A nanobody against the UPF0251 protein SAMN05660652_02251

The surface this nanobody covered on the UPF0251 protein SAMN05660652_02251 combined a partly hydrophobic, partly charged helical face with neighbouring strand and loop residues.

Target: MVRPLKCRQISCNPASRYFKPAGIPLRELDEVVLKLDEIEAMRLTDLEGLYQIDAAQQMGISRQTIGNILKSAHAKIADALLNGKALRINSEEQTY

Starting nanobody: QVQLQESGGGLVQAGSSLRLACAATGSFDFILMMGWYRQAPGKQRGMVAIITAGGYTNYADSVKGRFTISRDNAKNTVYLQMNSLKPEDTATYYCHARILDIRGGRFIFSDYWGQGTQVTVSS

The two are predicted to dock like this:
Amino acid sequence: MVRPLKCRQISCNPASRYFKPAGIPLRELDEVVLKLDEIEAMRLTDLEGLYQIDAAQQMGISRQTIGNILKSAHAKIADALLNGKALRINSEEQTY
Amino acid sequence: QVQLQESGGGLVQAGSSLRLACAATGSFDFILMMGWYRQAPGKQRGMVAIITAGGYTNYADSVKGRFTISRDNAKNTVYLQMNSLKPEDTATYYCHARILDIRGGRFIFSDYWGQGTQVTVSS
Repeated sequence: MVRPLKCRQISCNPASRYFKPAGIPLRELDEVVLKLDEIEAMRLTDLEGLYQIDAAQQMGISRQTIGNILKSAHAKIADALLNGKALRINSEEQTY
Repeated sequence: QVQLQESGGGLVQAGSSLRLACAATGSFDFILMMGWYRQAPGKQRGMVAIITAGGYTNYADSVKGRFTISRDNAKNTVYLQMNSLKPEDTATYYCHARILDIRGGRFIFSDYWGQGTQVTVSS
């Protein structure tokens, strides 16, 4: 499609993003939900290379909390890759 | 483009309460965190309170037990309830938001700041 603007509007779900195995429809895949705090923790530590204590300070959480978040994030990534699941970005936010 | 609009500042007597609000408007995918920072004349801007997307909160030691941060996701608004205000709380309060946008599969992380709202606490 040369001008996909209307396609973007029709096909977009602004509440969700997926990363999945190619060639398998999403409806046939189990999903793993990756939370926004897990994405930020991985960005700061795994991508940016910060020590967990420094990343925790940037996120405003404890060192123990970021460790738990990272353990969960890493387990989810491994599960999705090794078991052929879709990774869904959690777009739902809760009132706090 | 994201705009942060602060409100709720003012002049109050020591011991009084104020509630600050900050609404995020514009085009964005996700709010990763929002928070409040403050700057008094001759001082550096410092963190007051932050709240993450997952609901974790953190406070400066000087405001713990007196200030409470909260968030209304339907309005993309963060609040700071400031109780038992002291003259030392006098500062310009700035809203901060960290935004995640996903464009063509790329994750783009951006920080936005409000214009600031003045809080003055008289003795």

All structures and binding outcomes here were predicted by computer, not measured. Numbering is sequential along each chain, with no antibody scheme, and mutations always refer to the binder.

Trial 1 introduced F to N at position 30, Y to L at 56, I to W at 102 and F to D at 109, producing a large predicted loss in binding. No reliable pose emerged. F30 had rested on target L36, I89 and S91, and F109 on target I39 and R43, so polar replacements probably sacrificed hydrophobic packing.

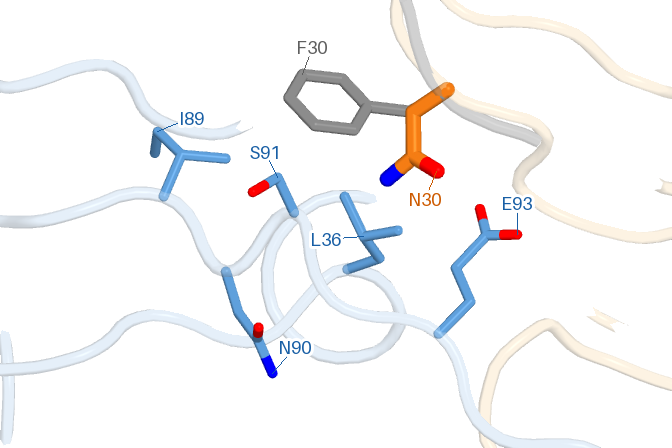
F to N at 30 near target L36, I89 and S91, with old side chains gray, new ones orange and target residues blue. The close-ups each come from a single predicted structure, whose polar contacts are dashed; the discussion ignores those that don't recur across predictions.

In trial 2, I'd call A to V at position 53 a predicted loser. This CDR2 residue still met target L36 and reached D37, but lost its backbone hydrogen bond to Y96. Binder T52 and G54 also lost their hydrogen bonds to target D37, suggesting that the branched side chain displaced the loop.

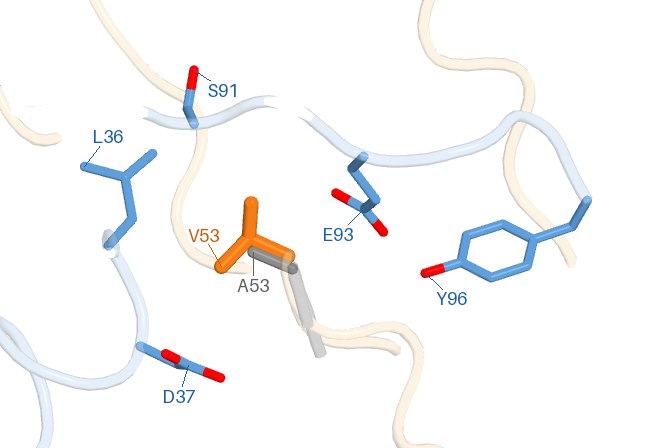
A to V at 53 near target L36, D37 and Y96.

Through I to A at position 31, A to M at 53 and R to W at 98, trial 3 modified the starting binder, and predicted affinity fell sharply. The placement became uncertain. One plausible cost was the salt bridge from R98 in CDR3 to target E40, which tryptophan cannot make.

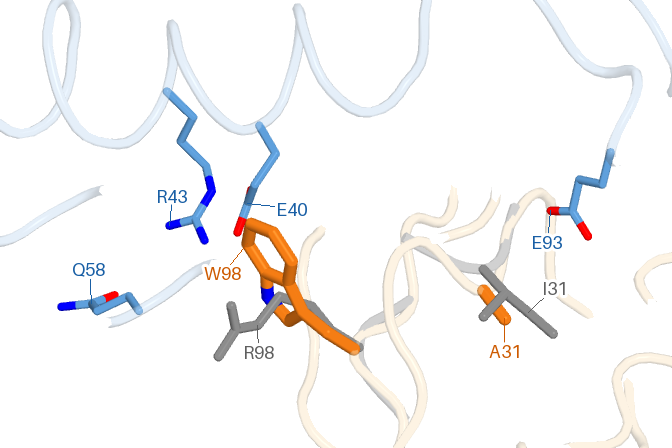
R to W at 98 and I to A at 31, with target E40, R43 and E93.

In trial 4, F to Y at position 30, I to Y at 31 and N to R at 58 greatly lowered predicted binding. All added bulk, in CDR1 near target L36 or in CDR2 against target G60. Crowding was possible, but no trustworthy pose showed it.

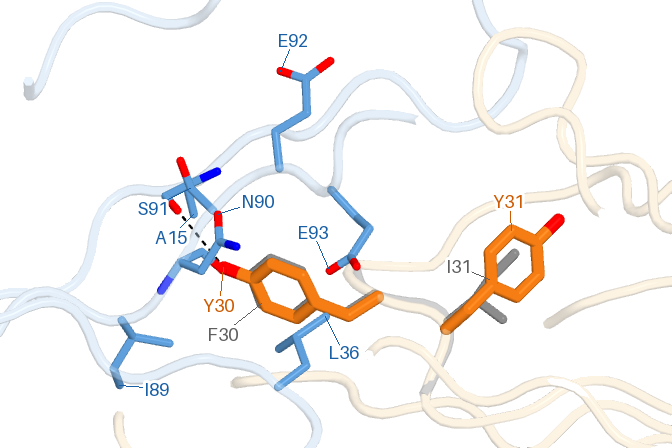
F to Y at 30 and I to Y at 31 near target L36, I89 and E93.

Relative to the start, G to W at position 105 made trial 5 a poorer predicted binder. The CDR3 glycine had grazed target F19, and tryptophan packed against it. That added contact did not explain the loss.

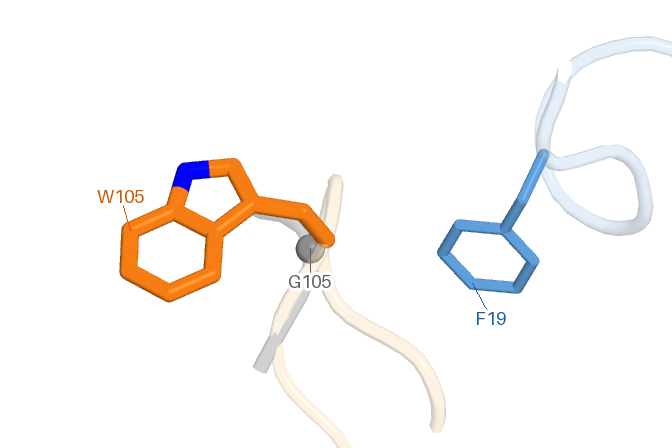
G to W at 105 beside target F19.

Trial 6 combined A to V at position 53, G to W at 54, G to W at 105 and F to W at 109, improving predicted affinity. It became the best design so far. The pose shifted, and V53 stayed on target L36. W54 gave up glycine's backbone hydrogen bond to target D37 but covered L36, D37, E40 and M59, hydrogen bonding to the M59 backbone. W105 spread over target R17, Y18, F19, L87, R88 and I89. W109 kept the packing on target I39 and R43 and added a hydrogen bond to E40, something phenylalanine cannot donate. V53 and W105 had each hurt alone, so their value apparently depended on the combination.

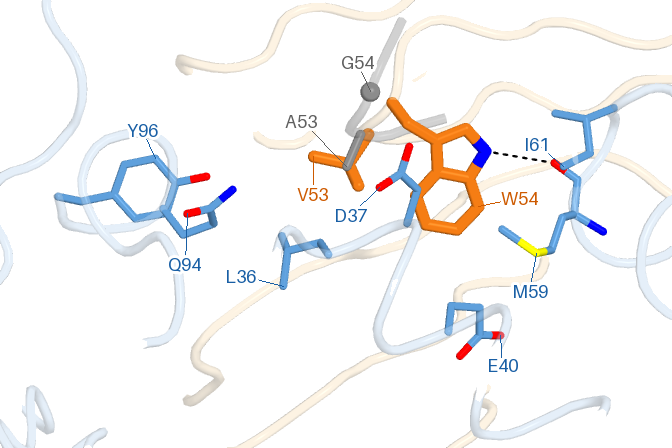
G to W at 54 and A to V at 53 near target L36, D37, E40 and M59.

Introduced into that design in trial 7, S to F at position 27 produced no net change in predicted binding and was not kept. Neither side chain made steady target contact from this CDR1 position.

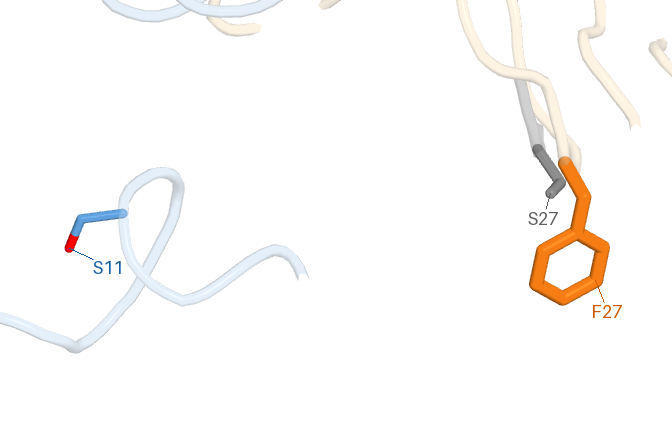
S to F at 27, with target S11.

In trial 8, I'd call I to T at position 108 a predicted winner, and it was carried forward. Neither residue steadily touched the target, so contacts offered no explanation. A more polar side chain may simply have suited this part of CDR3.

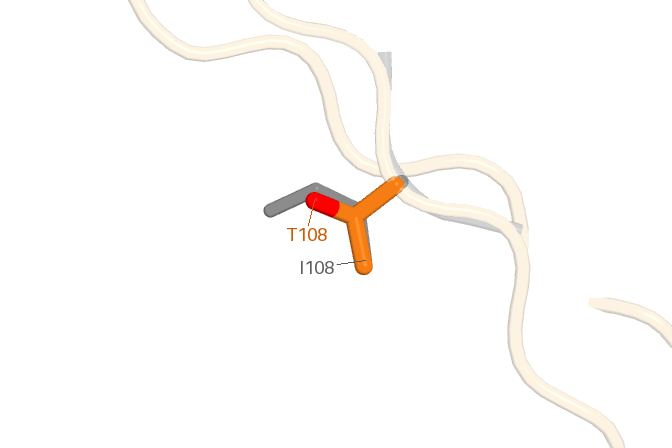
I to T at 108, with no target residue close enough to draw.

Trial 9 modified the binder through Y to N at position 56, and predicted affinity held steady. Tyrosine had packed on target I61 and T65; asparagine kept only I61, while binder I102 gained a backbone hydrogen bond to target R17. The ring seemed dispensable, though the mutation was not adopted here.

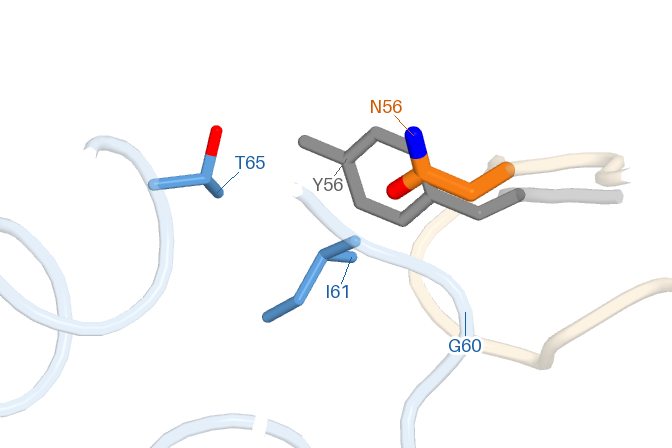
Y to N at 56 near target I61 and T65.

In trial 10, D to Y at position 29, F to E at 30, T to E at 57 and I to N at 102 lowered predicted binding steeply. The complex had no dependable pose. Likely costs included D29's salt bridge to target R17 and the hydrophobic packing of F30 on target L36 and I102 on target I89.

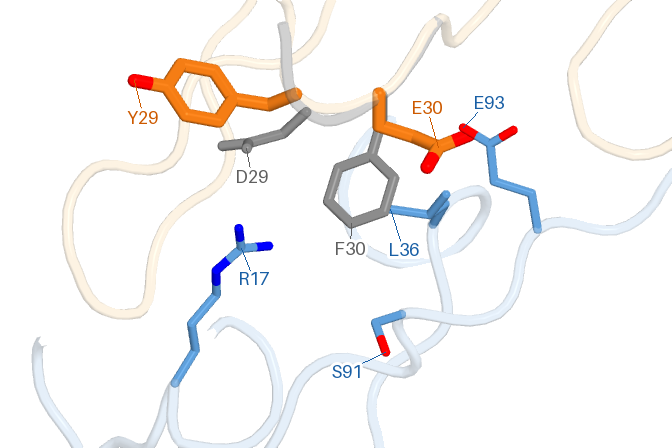
D to Y at 29 and F to E at 30 near target R17, L36 and S91.

Against the best design so far, R to L at position 98, L to M at 100, I to M at 102 and F to Q at 107 made trial 11 a far poorer predicted binder. Its docking was unresolved. Leucine could not pair with target E40, and glutamine was probably a poor substitute for the ring against target I39 and I89.

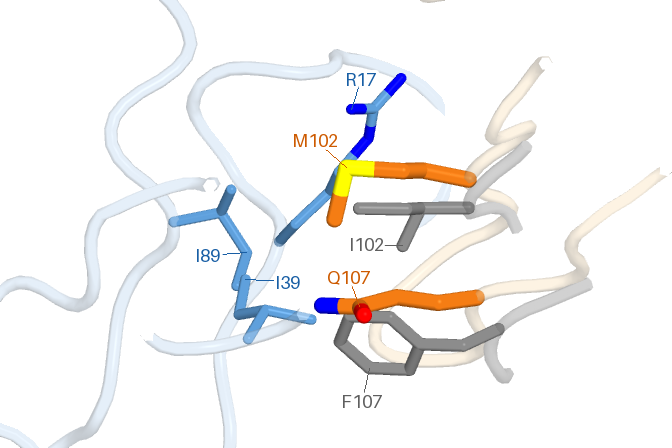
F to Q at 107 and I to M at 102 near target R17, I39 and I89.

Trial 12, with F to G at position 30, T to I at 52 and W to D at 109, greatly weakened predicted affinity. No convincing pose remained. Glycine removed the ring on target L36, and aspartate may have been repelled by target E40, to which W109 had hydrogen bonded.

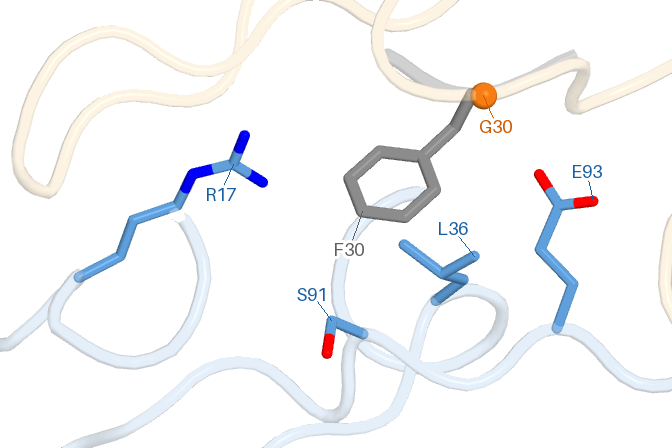
F to G at 30 near target L36 and S91.

Introduced in trial 13, I to G at position 31, G to I at 55, Y to N at 56 and G to T at 104 produced a large predicted loss. The pose was uncertain. N56 had been tolerated alone, and the other positions had little or no target contact, so I suspect that exchanging glycines disturbed the loop shapes.

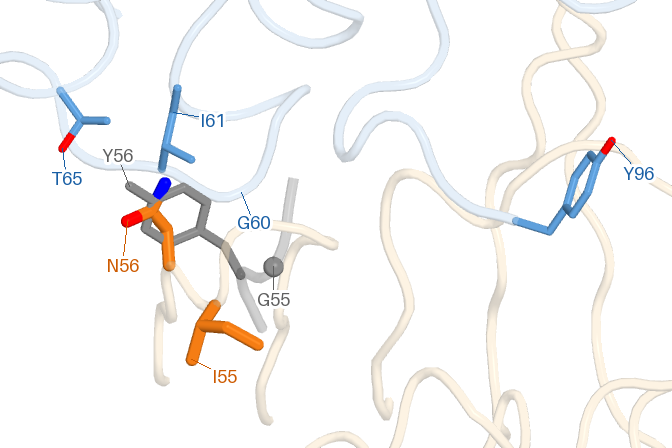
Y to N at 56 and G to I at 55 near target I61, T65 and Y96.

In trial 14, I'd call W to G at position 54, W to G at 105 and W to F at 109 a heavy predicted loser. These reversions removed the broad packing around target M59 and F19 and the hydrogen bond to E40, leaving no credible pose. The tryptophans seemed to matter as a group, though their shares were not separated.

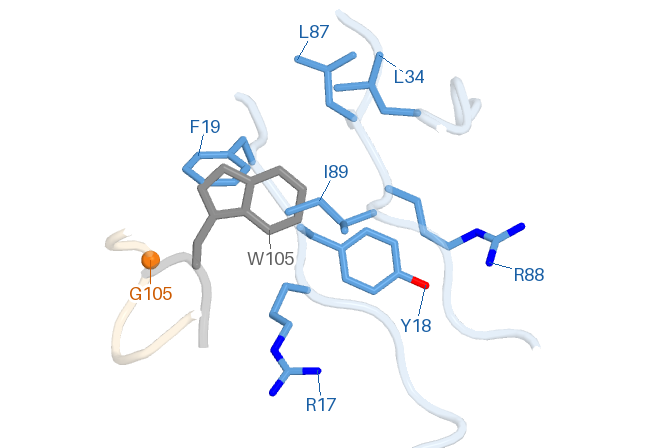
W to G at 105 near target R17, F19 and I89.

Through I to V at position 51, G to P at 104 and F to K at 107, trial 15 modified the binder, and predicted affinity plunged. No placement was reliable. Lysine put a charge where F107 had met target I39 and I89, and proline may have strained CDR3.

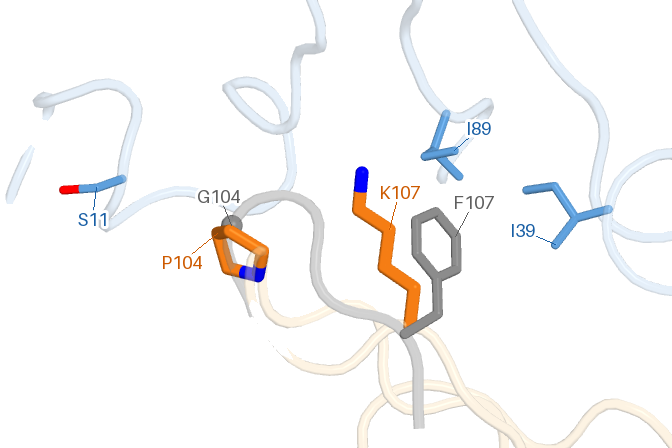
F to K at 107 and G to P at 104, with target I39 and I89.

In trial 16, G to M at position 55, L to W at 100 and W to L at 105 sharply lowered predicted binding. The pose was again doubtful. Leucine probably could not span W105's patch from target R17 to I89, while the other mutations added bulk where contact had been marginal.

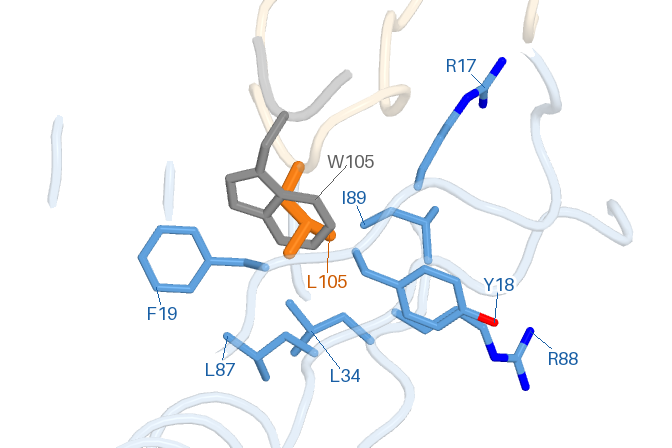
W to L at 105 near target R17, F19 and I89.

Relative to the best design so far, I to F at position 50, Y to N at 56 and R to P at 103 made trial 17 a better predicted binder, and all were kept. Isoleucine had only brushed target Q58 and G60, whereas F50 packed on M59 and G60. N56 stayed on target I61, and position 103 made no steady contact before or after. With N56 neutral alone, the added packing or a stiffer CDR3 may have been responsible.

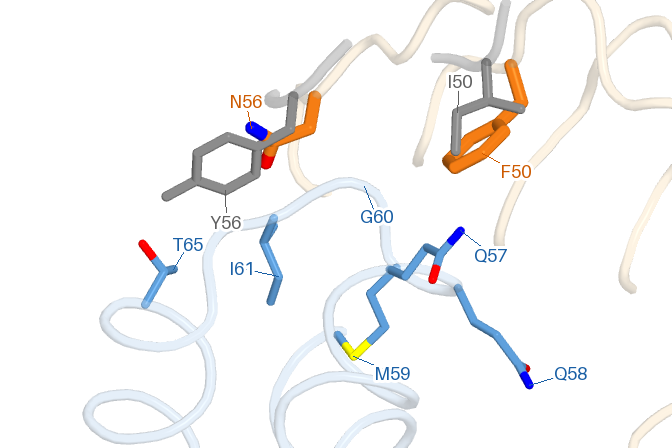
Y to N at 56 and I to F at 50 near target M59, G60 and I61.

Trial 18, with L to N at position 32, V to L at 53, R to L at 98 and I to K at 102, weakened predicted affinity severely. It yielded no secure pose. Polar residues replaced hydrophobic ones facing target L36 and I89, and the salt bridge to E40 was removed, any of which could have contributed.

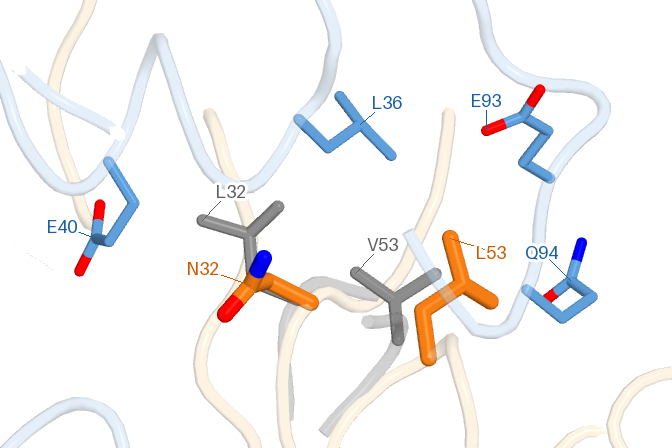
V to L at 53 and L to N at 32 near target L36 and Q94.

The best design overall came from trial 17, carrying F50, V53, W54, N56, P103, W105, T108 and W109. It was predicted to bind far better than the start, with a confidently modelled interface.

Final nanobody: QVQLQESGGGLVQAGSSLRLACAATGSFDFILMMGWYRQAPGKQRGMVAFITVWGNTNYADSVKGRFTISRDNAKNTVYLQMNSLKPEDTATYYCHARILDIPGWRFTWSDYWGQGTQVTVSS

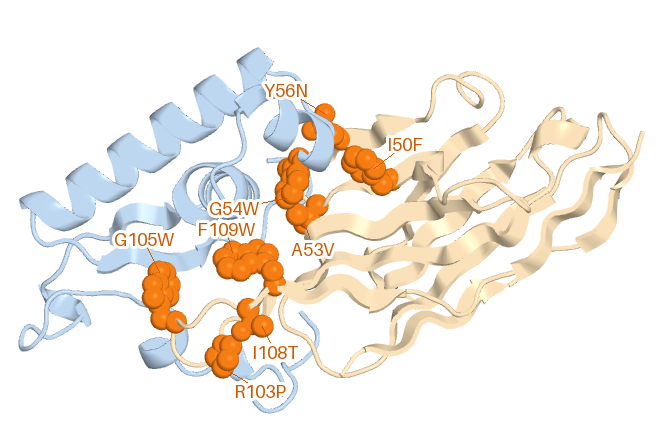
The final complex, target pale blue and binder pale orange, with side chains that differ from the start as orange spheres.

For this target, the predictions favor broad aromatic packing: binder W54 across target L36 to M59, F50 on M59 and G60, and W105 over the patch around F19 and I89. They favor hydrophobic residues at binder positions 30, 32, 53, 102 and 107 to cover target L36, I39 and I89, with R98 and W109 supplying a salt bridge and a hydrogen bond to target E40. Binder position 56 tolerated asparagine, and threonine was preferred to isoleucine at 108. The predictions argue against polar or charged replacements at the hydrophobic contacts, losing R98, or adopting V53 or W105 alone. Most of these preferences came from grouped mutations, so they support the combination more firmly than any single side chain.